Side-chain changes in a minibinder for a Nitrospira protein

The target was a large polyvalent protein associated domain-containing protein from Nitrospira: MTEQQVIKKNLAVIRAYLKSKFPGCVITEESHPSLYHTFTVRHEKLHKGYKLRVGWSRLTDRSHTQEETRAELGHVDVASRMMQAGDKWFYW

The starting design was a minibinder of 89 residues: MSKYSDEELERFFEEFALRTLKNPKDRTYFVFALEENGYEAVKNGKSLADFESEKVQYILSKYPEAKEAFEILLKASSIEEAFERLLSR

Computed backbone of the complex, before any changes:
Amino acid sequence: MTEQQVIKKNLAVIRAYLKSKFPGCVITEESHPSLYHTFTVRHEKLHKGYKLRVGWSRLTDRSHTQEETRAELGHVDVASRMMQAGDKWFYW
Amino acid sequence: MSKYSDEELERFFEEFALRTLKNPKDRTYFVFALEENGYEAVKNGKSLADFESEKVQYILSKYPEAKEAFEILLKASSIEEAFERLLSR
């Protein structure tokens, strides 16, 4: 599996997690290769937005299955961490 | 008041990491450590004494290469000059 394919699989898990935690929100993304990938979650009607930066080392991680990554997102409670950060980035 | 904005420092340190730190894990950790701390140690730096904070010393203990980045920022009079120095080394 190529590094690009690994990144896509890890991003898909994170994206699915964010969609499940922030239903009805628009998710936008920006990649900064070799540094991090960003997720911005915006609730259009409530004028609320939350921000996540995911480190490139986590995106290129080959040692965890998608299920293990999903479990860690829940264990860390990434969605709550994003909300606690308010208008600042949460760094995962 | 400060010589550099947070956005300018973010751009500079990200470029420094890409050019100087070859290991992606080191790049990620270095950039995140600086960004999470709001660049306080370097934002208003006018002398090396301003870089003696516990946060800067912690980063330098992990990434000795970062000393050059701080020296460039200290010596430059603008972000444009800092990038010139970074790119010409």

All structures and binding outcomes here were computed predictions; none was measured in an experiment.

The site comprised the target's strand residues L35, Y36, R53, V54, G55 and Y91 and their neighbours. The binder faced it with E10, E14 and L18 from helix 1, and K25, R27, T28, F32, E35 and E36 from helix 2. Each candidate was made from the best design so far, and its changes were carried forward only if it improved on that design.

1. The first candidate changed E to F at position 14 and T to G at position 28. E14 had touched target L35 and hydrogen-bonded to Y36; T28 had bonded to the target backbone at L35 and W56. Relative to the starting design, predicted affinity fell sharply. No reliable binding arrangement emerged, perhaps because neither replacement could make those side-chain hydrogen bonds.

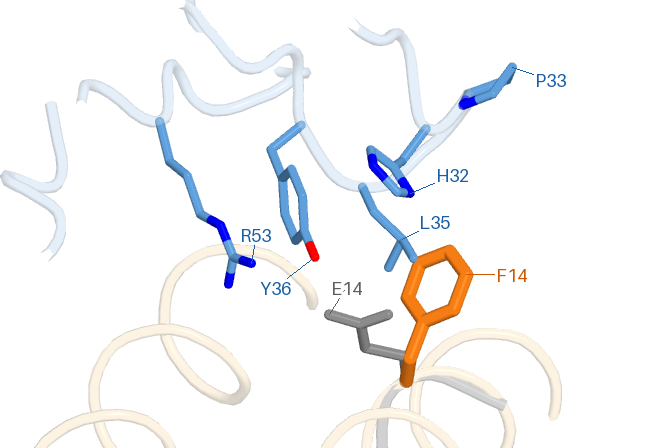
E to F at position 14 is overlaid on the earlier pose near target L35, Y36 and R53, with the old side chain gray, the new orange and target residues blue. The close-ups each come from a single predicted structure, whose polar contacts are dashed; the description keeps to bonds found in a majority of the models.

2. Changing E to G at both positions 10 and 14 replaced the helix 1 partners of target R53 and Y36. Grafting this pair onto the starting design greatly loosened its predicted grip. The binder could not be placed with confidence. Glycine removed both carboxylates and may also have destabilized the helix.

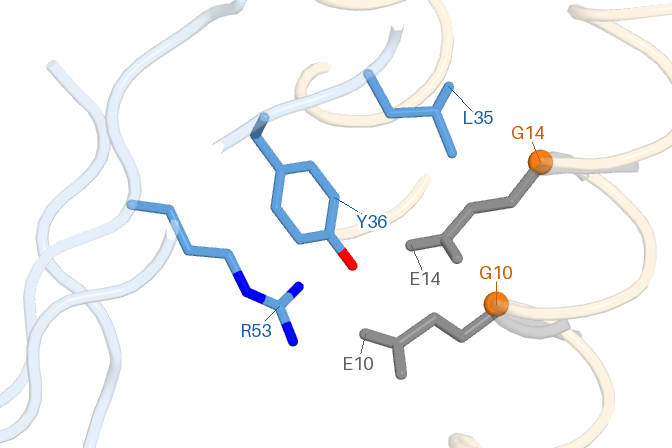
E to G at positions 10 and 14 is overlaid on the earlier pose near target L35, Y36 and R53.

3. This candidate changed E to Y at position 14 and L to W at position 18, where both old residues lay against target L35. Set against the starting design, its predicted binding was far inferior. Its placement was uncertain; crowding by the larger rings or loss of the E14 hydrogen bond could have been responsible.

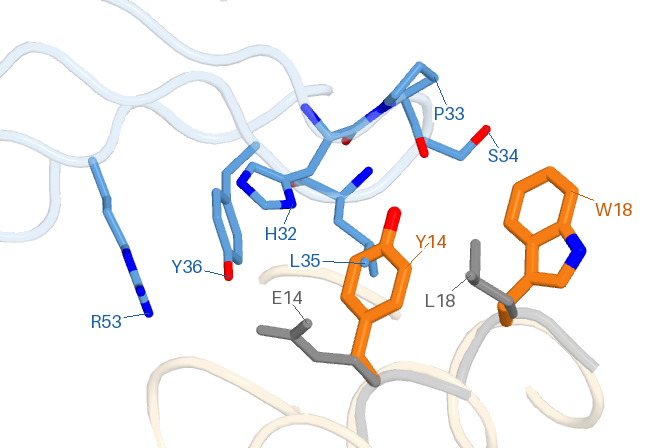
E to Y at position 14 and L to W at position 18 are overlaid on the earlier pose near target S34, L35 and Y36.

4. Next came L to I at position 21, a loop site without steady target contact, and T to F at position 28, which had bonded to the target backbone and rested on G55. When these were applied, predicted binding went up, and both were carried forward. F28 lay against target Y36, R53, V54, G55, Y91 and W92, while binder F32 withdrew from Y36 and R53. Binder E14 gained a salt bridge to target R53, and binder R27 now met target L35 and the S34 backbone. The ring's broad coverage probably outweighed the lost threonine hydrogen bonds, although the two changes were not tested separately.

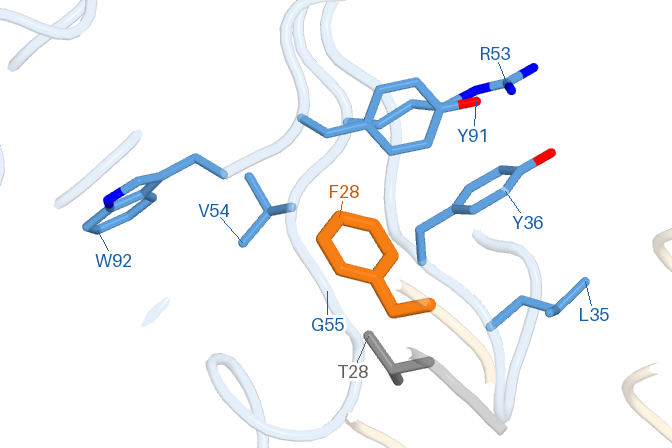
T to F at position 28 is shown with target Y36, R53, V54, G55, Y91 and W92.

5. In helix 2, F to H at position 28 altered the ring over target G55, and F to A at position 32 removed a ring touching target Y91. With the best design so far as the baseline, predicted affinity dropped steeply. H28 kept most neighbours and hydrogen-bonded to the target W92 backbone, and A32 still reached Y91. The new bond apparently could not compensate for the reduced hydrophobic surface.

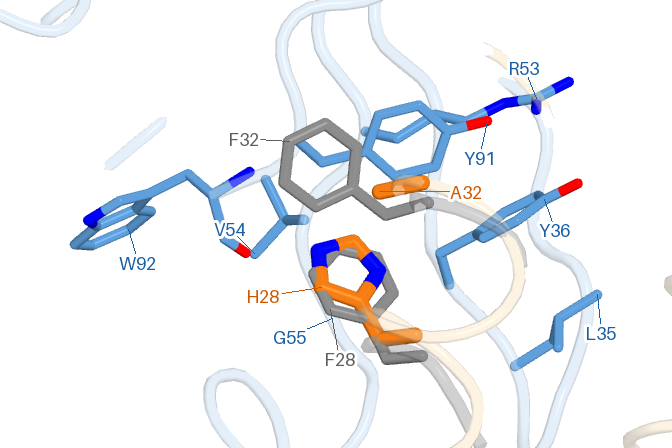
F to H at position 28 and F to A at position 32 are shown with target Y36, G55, Y91 and W92.

6. The changes were E to A at position 14, which had engaged target L35, Y36 and R53, and R to Y at position 27, which had engaged target S34 and L35. Together they left the modelled grip much looser. No dependable complex was obtained, plausibly because polar contacts on both helices were disturbed.

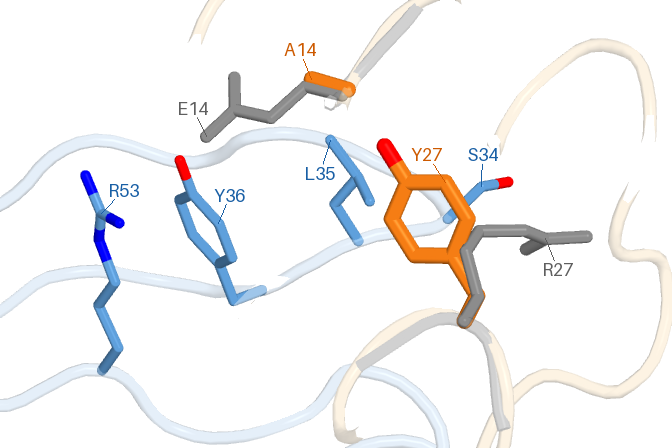
E to A at position 14 and R to Y at position 27 are overlaid on the earlier pose near target S34, L35, Y36 and R53.

7. E to D at position 10 shortened the acid paired with target R53, while K to L at position 25 replaced a lysine resting on target S57. Compared with the best design so far, this candidate was far inferior in predicted binding. Its contacts were unresolved. Aspartate may have fallen short of R53, or leucine may have suited the polar surroundings poorly.

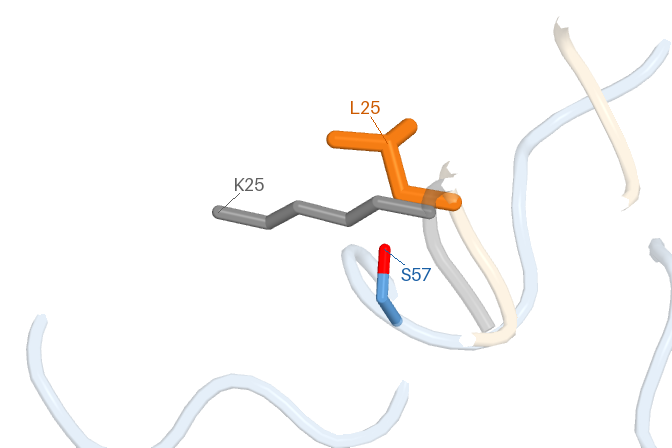
K to L at position 25 is overlaid on the earlier pose near target S57.

8. F to K at position 28 replaced the ring among the target's aromatic residues, and V to I at position 31 enlarged a side chain touching target Y91. With both applied, predicted binding went down greatly. No trustworthy pose resulted. A charge in a largely nonpolar patch near target R53 was the likelier cause, though isoleucine may have contributed.

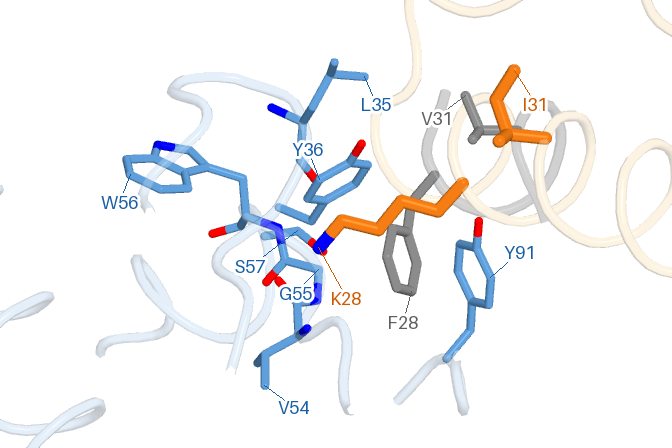
F to K at position 28 and V to I at position 31 are overlaid on the earlier pose near target Y36, G55 and Y91.

9. This candidate combined F to A at position 28 with F to K at position 32; both rings had contacted target Y91. Against the same baseline, the pair markedly lowered predicted affinity. The binder found no convincing position, as might be expected after losing so much aromatic packing.

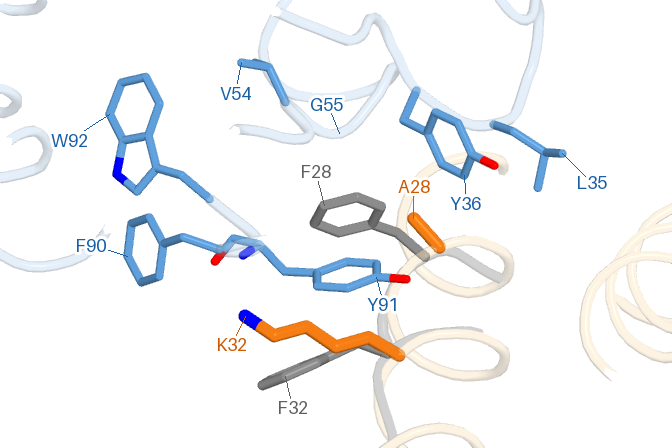
F to A at position 28 and F to K at position 32 are overlaid on the earlier pose near target Y36, Y91 and W92.

10. In helix 2, P to T at position 24 replaced a residue grazing target S57, and E to K at position 35 replaced a hydrogen-bond partner of target Y91. Grafted onto the best design so far, they severely weakened its predicted grip. The arrangement was uncertain. Lysine may have repelled target R53, and losing proline may have altered the start of the helix.

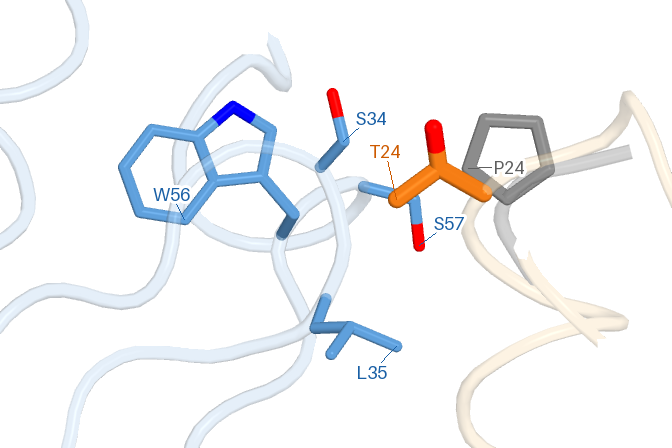
P to T at position 24 is overlaid on the earlier pose near target W56 and S57.

11. N to R at position 44, in helix 2, accompanied F to L at position 83, in helix 6. Neither old residue had steadily touched the target. Set against the best design so far, the candidate was superior in predicted binding, and both changes were kept. The new residues also lacked steady target contact, and binder E14 lost its salt bridge to target R53, so the contacts did not explain the gain.

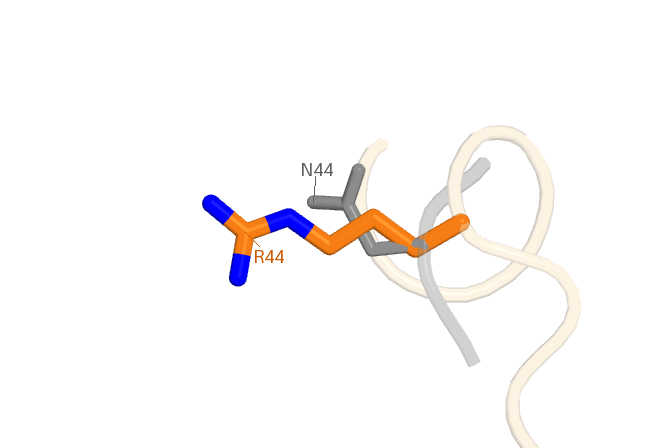
N to R at position 44 is shown with no target residue close enough to draw.

12. E to L at position 10 removed a charge paired with target R53, and E to D at position 14 shortened the acid beside target L35 and Y36. When these were made, predicted binding went down. D14 kept its contacts, including the Y36 hydrogen bond, but L10 merely leaned on R53. Binder R27 and E35 also lost packing against target L35 and Y91, respectively. The missing salt bridge and looser fit probably both mattered.

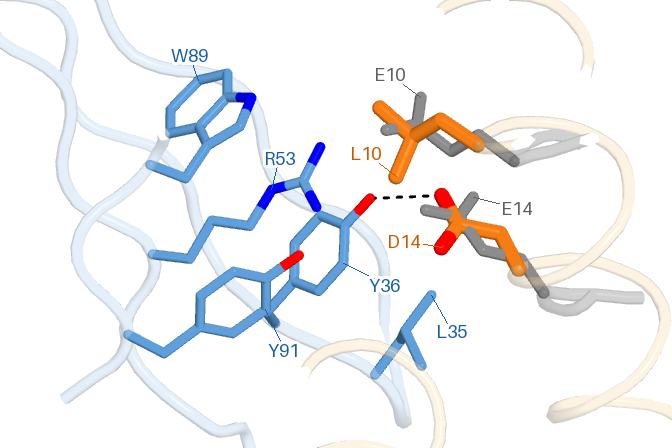
E to L at position 10 and E to D at position 14 are shown with target L35, Y36 and R53.

13. E to G at position 14 removed the hydrogen-bond partner of target Y36, while R to K at position 19 altered a helix 1 residue without steady target contact. Predicted affinity fell below that of the best design so far. G14 only brushed target L35, and binder R27 stopped packing there. New packing by binder E10 on target R53 and binder V31 on target Y36 apparently did not make up the loss.

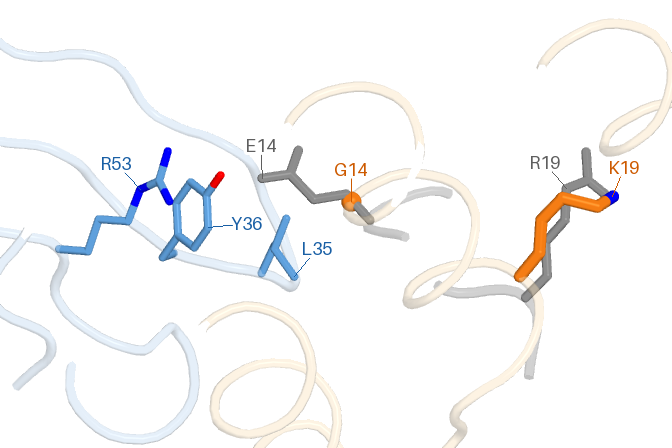
E to G at position 14 and R to K at position 19 are shown with target L35, Y36 and R53.

14. K to R at position 3, in a loop, and T to S at position 20, in helix 1, involved no lasting target contacts. Adding them loosened the predicted grip. Neither new residue engaged the target, and the interface offered no explanation.

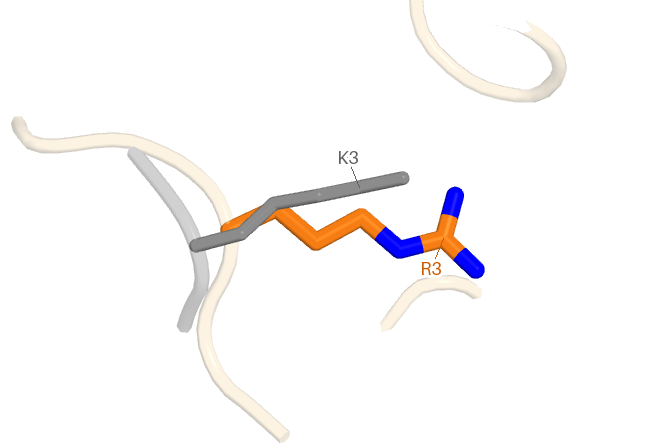
K to R at position 3 is shown with no target residue close enough to draw.

15. L to V at position 34 altered a helix 2 residue without steady target contact. E to D at position 35 shortened an acid that, in this design, bonded to target Y91 and formed a salt bridge with target R53. The candidate's predicted binding proved superior to that of the best design so far, and both changes were retained. D35 kept the hydrogen bond and packing with Y91 but lost the salt bridge, while V34 stayed off the interface. That bridge thus seemed dispensable, though the source of the gain was unclear.

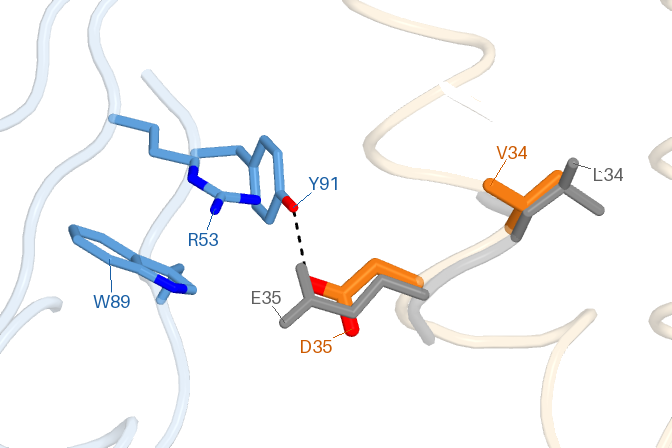
L to V at position 34 and E to D at position 35 are shown with target R53, W89 and Y91.

16. V to I at position 56 and I to V at position 59 altered helix 4 residues outside the interface. With these applied, predicted binding stayed about flat, and they were not kept. Neither gained a steady target contact, and shifting a methyl group probably disturbed little.

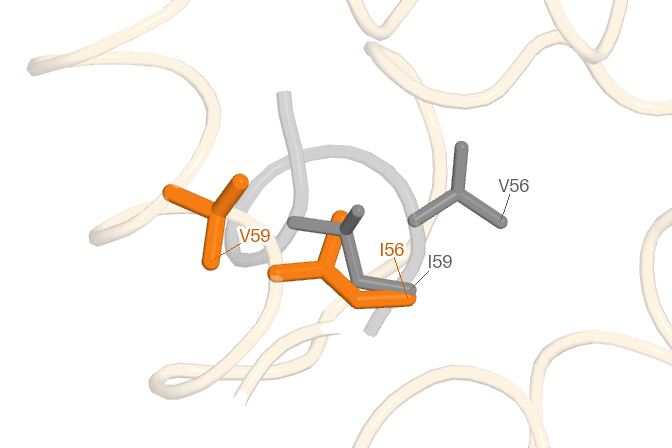
V to I at position 56 and I to V at position 59 are shown with the old binder overlaid on the new pose and no target residue nearby.

17. F to T at position 28 returned the site over target G55 to its original residue, and V to L at position 31 enlarged a side chain skimming target L35, Y36 and Y91. Relative to the best design so far, predicted affinity was much lower. T28 touched G55 and bonded to the target L35 backbone but lacked the ring's aromatic contacts. L31 pressed against target Y36, while binder E14 no longer did. Loss of the ring was the likely, though not isolated, cause.

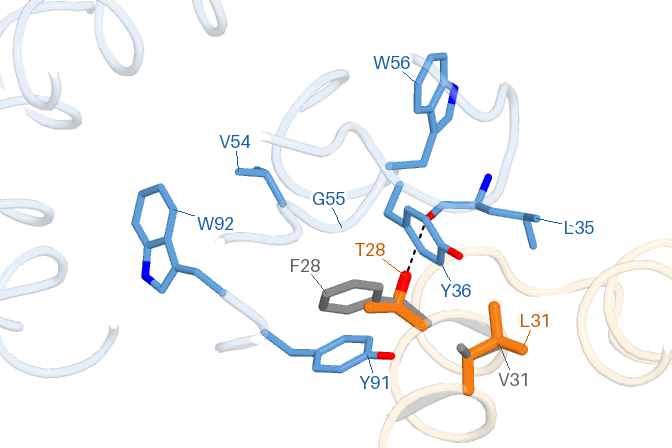
F to T at position 28 and V to L at position 31 are shown with target L35, Y36, G55 and Y91.

The best design overall was candidate 15, predicted to bind far better than the start. It carried I21, F28, V34, D35, R44 and L83: MSKYSDEELERFFEEFALRTIKNPKDRFYFVFAVDENGYEAVKRGKSLADFESEKVQYILSKYPEAKEAFEILLKASSIEEALERLLSR

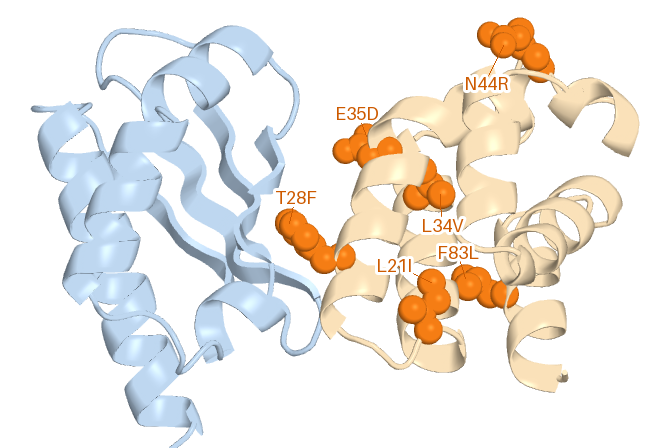
The final complex is shown with the target pale blue, the binder pale orange and side chains differing from the start as orange spheres.

The predictions favored a nonpolar aromatic ring at binder position 28, spread across target Y36, R53, V54, G55, Y91 and W92. Further along helix 2, they favored phenylalanine at position 32 and an acid at position 35, both against target Y91, the acid supplying a hydrogen bond. The preferred helix 1 offered glutamate at position 10 to pair with target R53, glutamate at position 14 to bond to target Y36, and leucine at position 18 against target S34 and L35. Arginine at binder position 27 also met L35 and bonded to the S34 backbone.

The predictions disfavored candidates with small, polar or charged residues in place of binder F28, lysine at position 32 or 35, or replacements for E10 or E14. Because changes came in pairs, these preferences remained inferences, and even changes outside the interface moved predicted binding in both directions.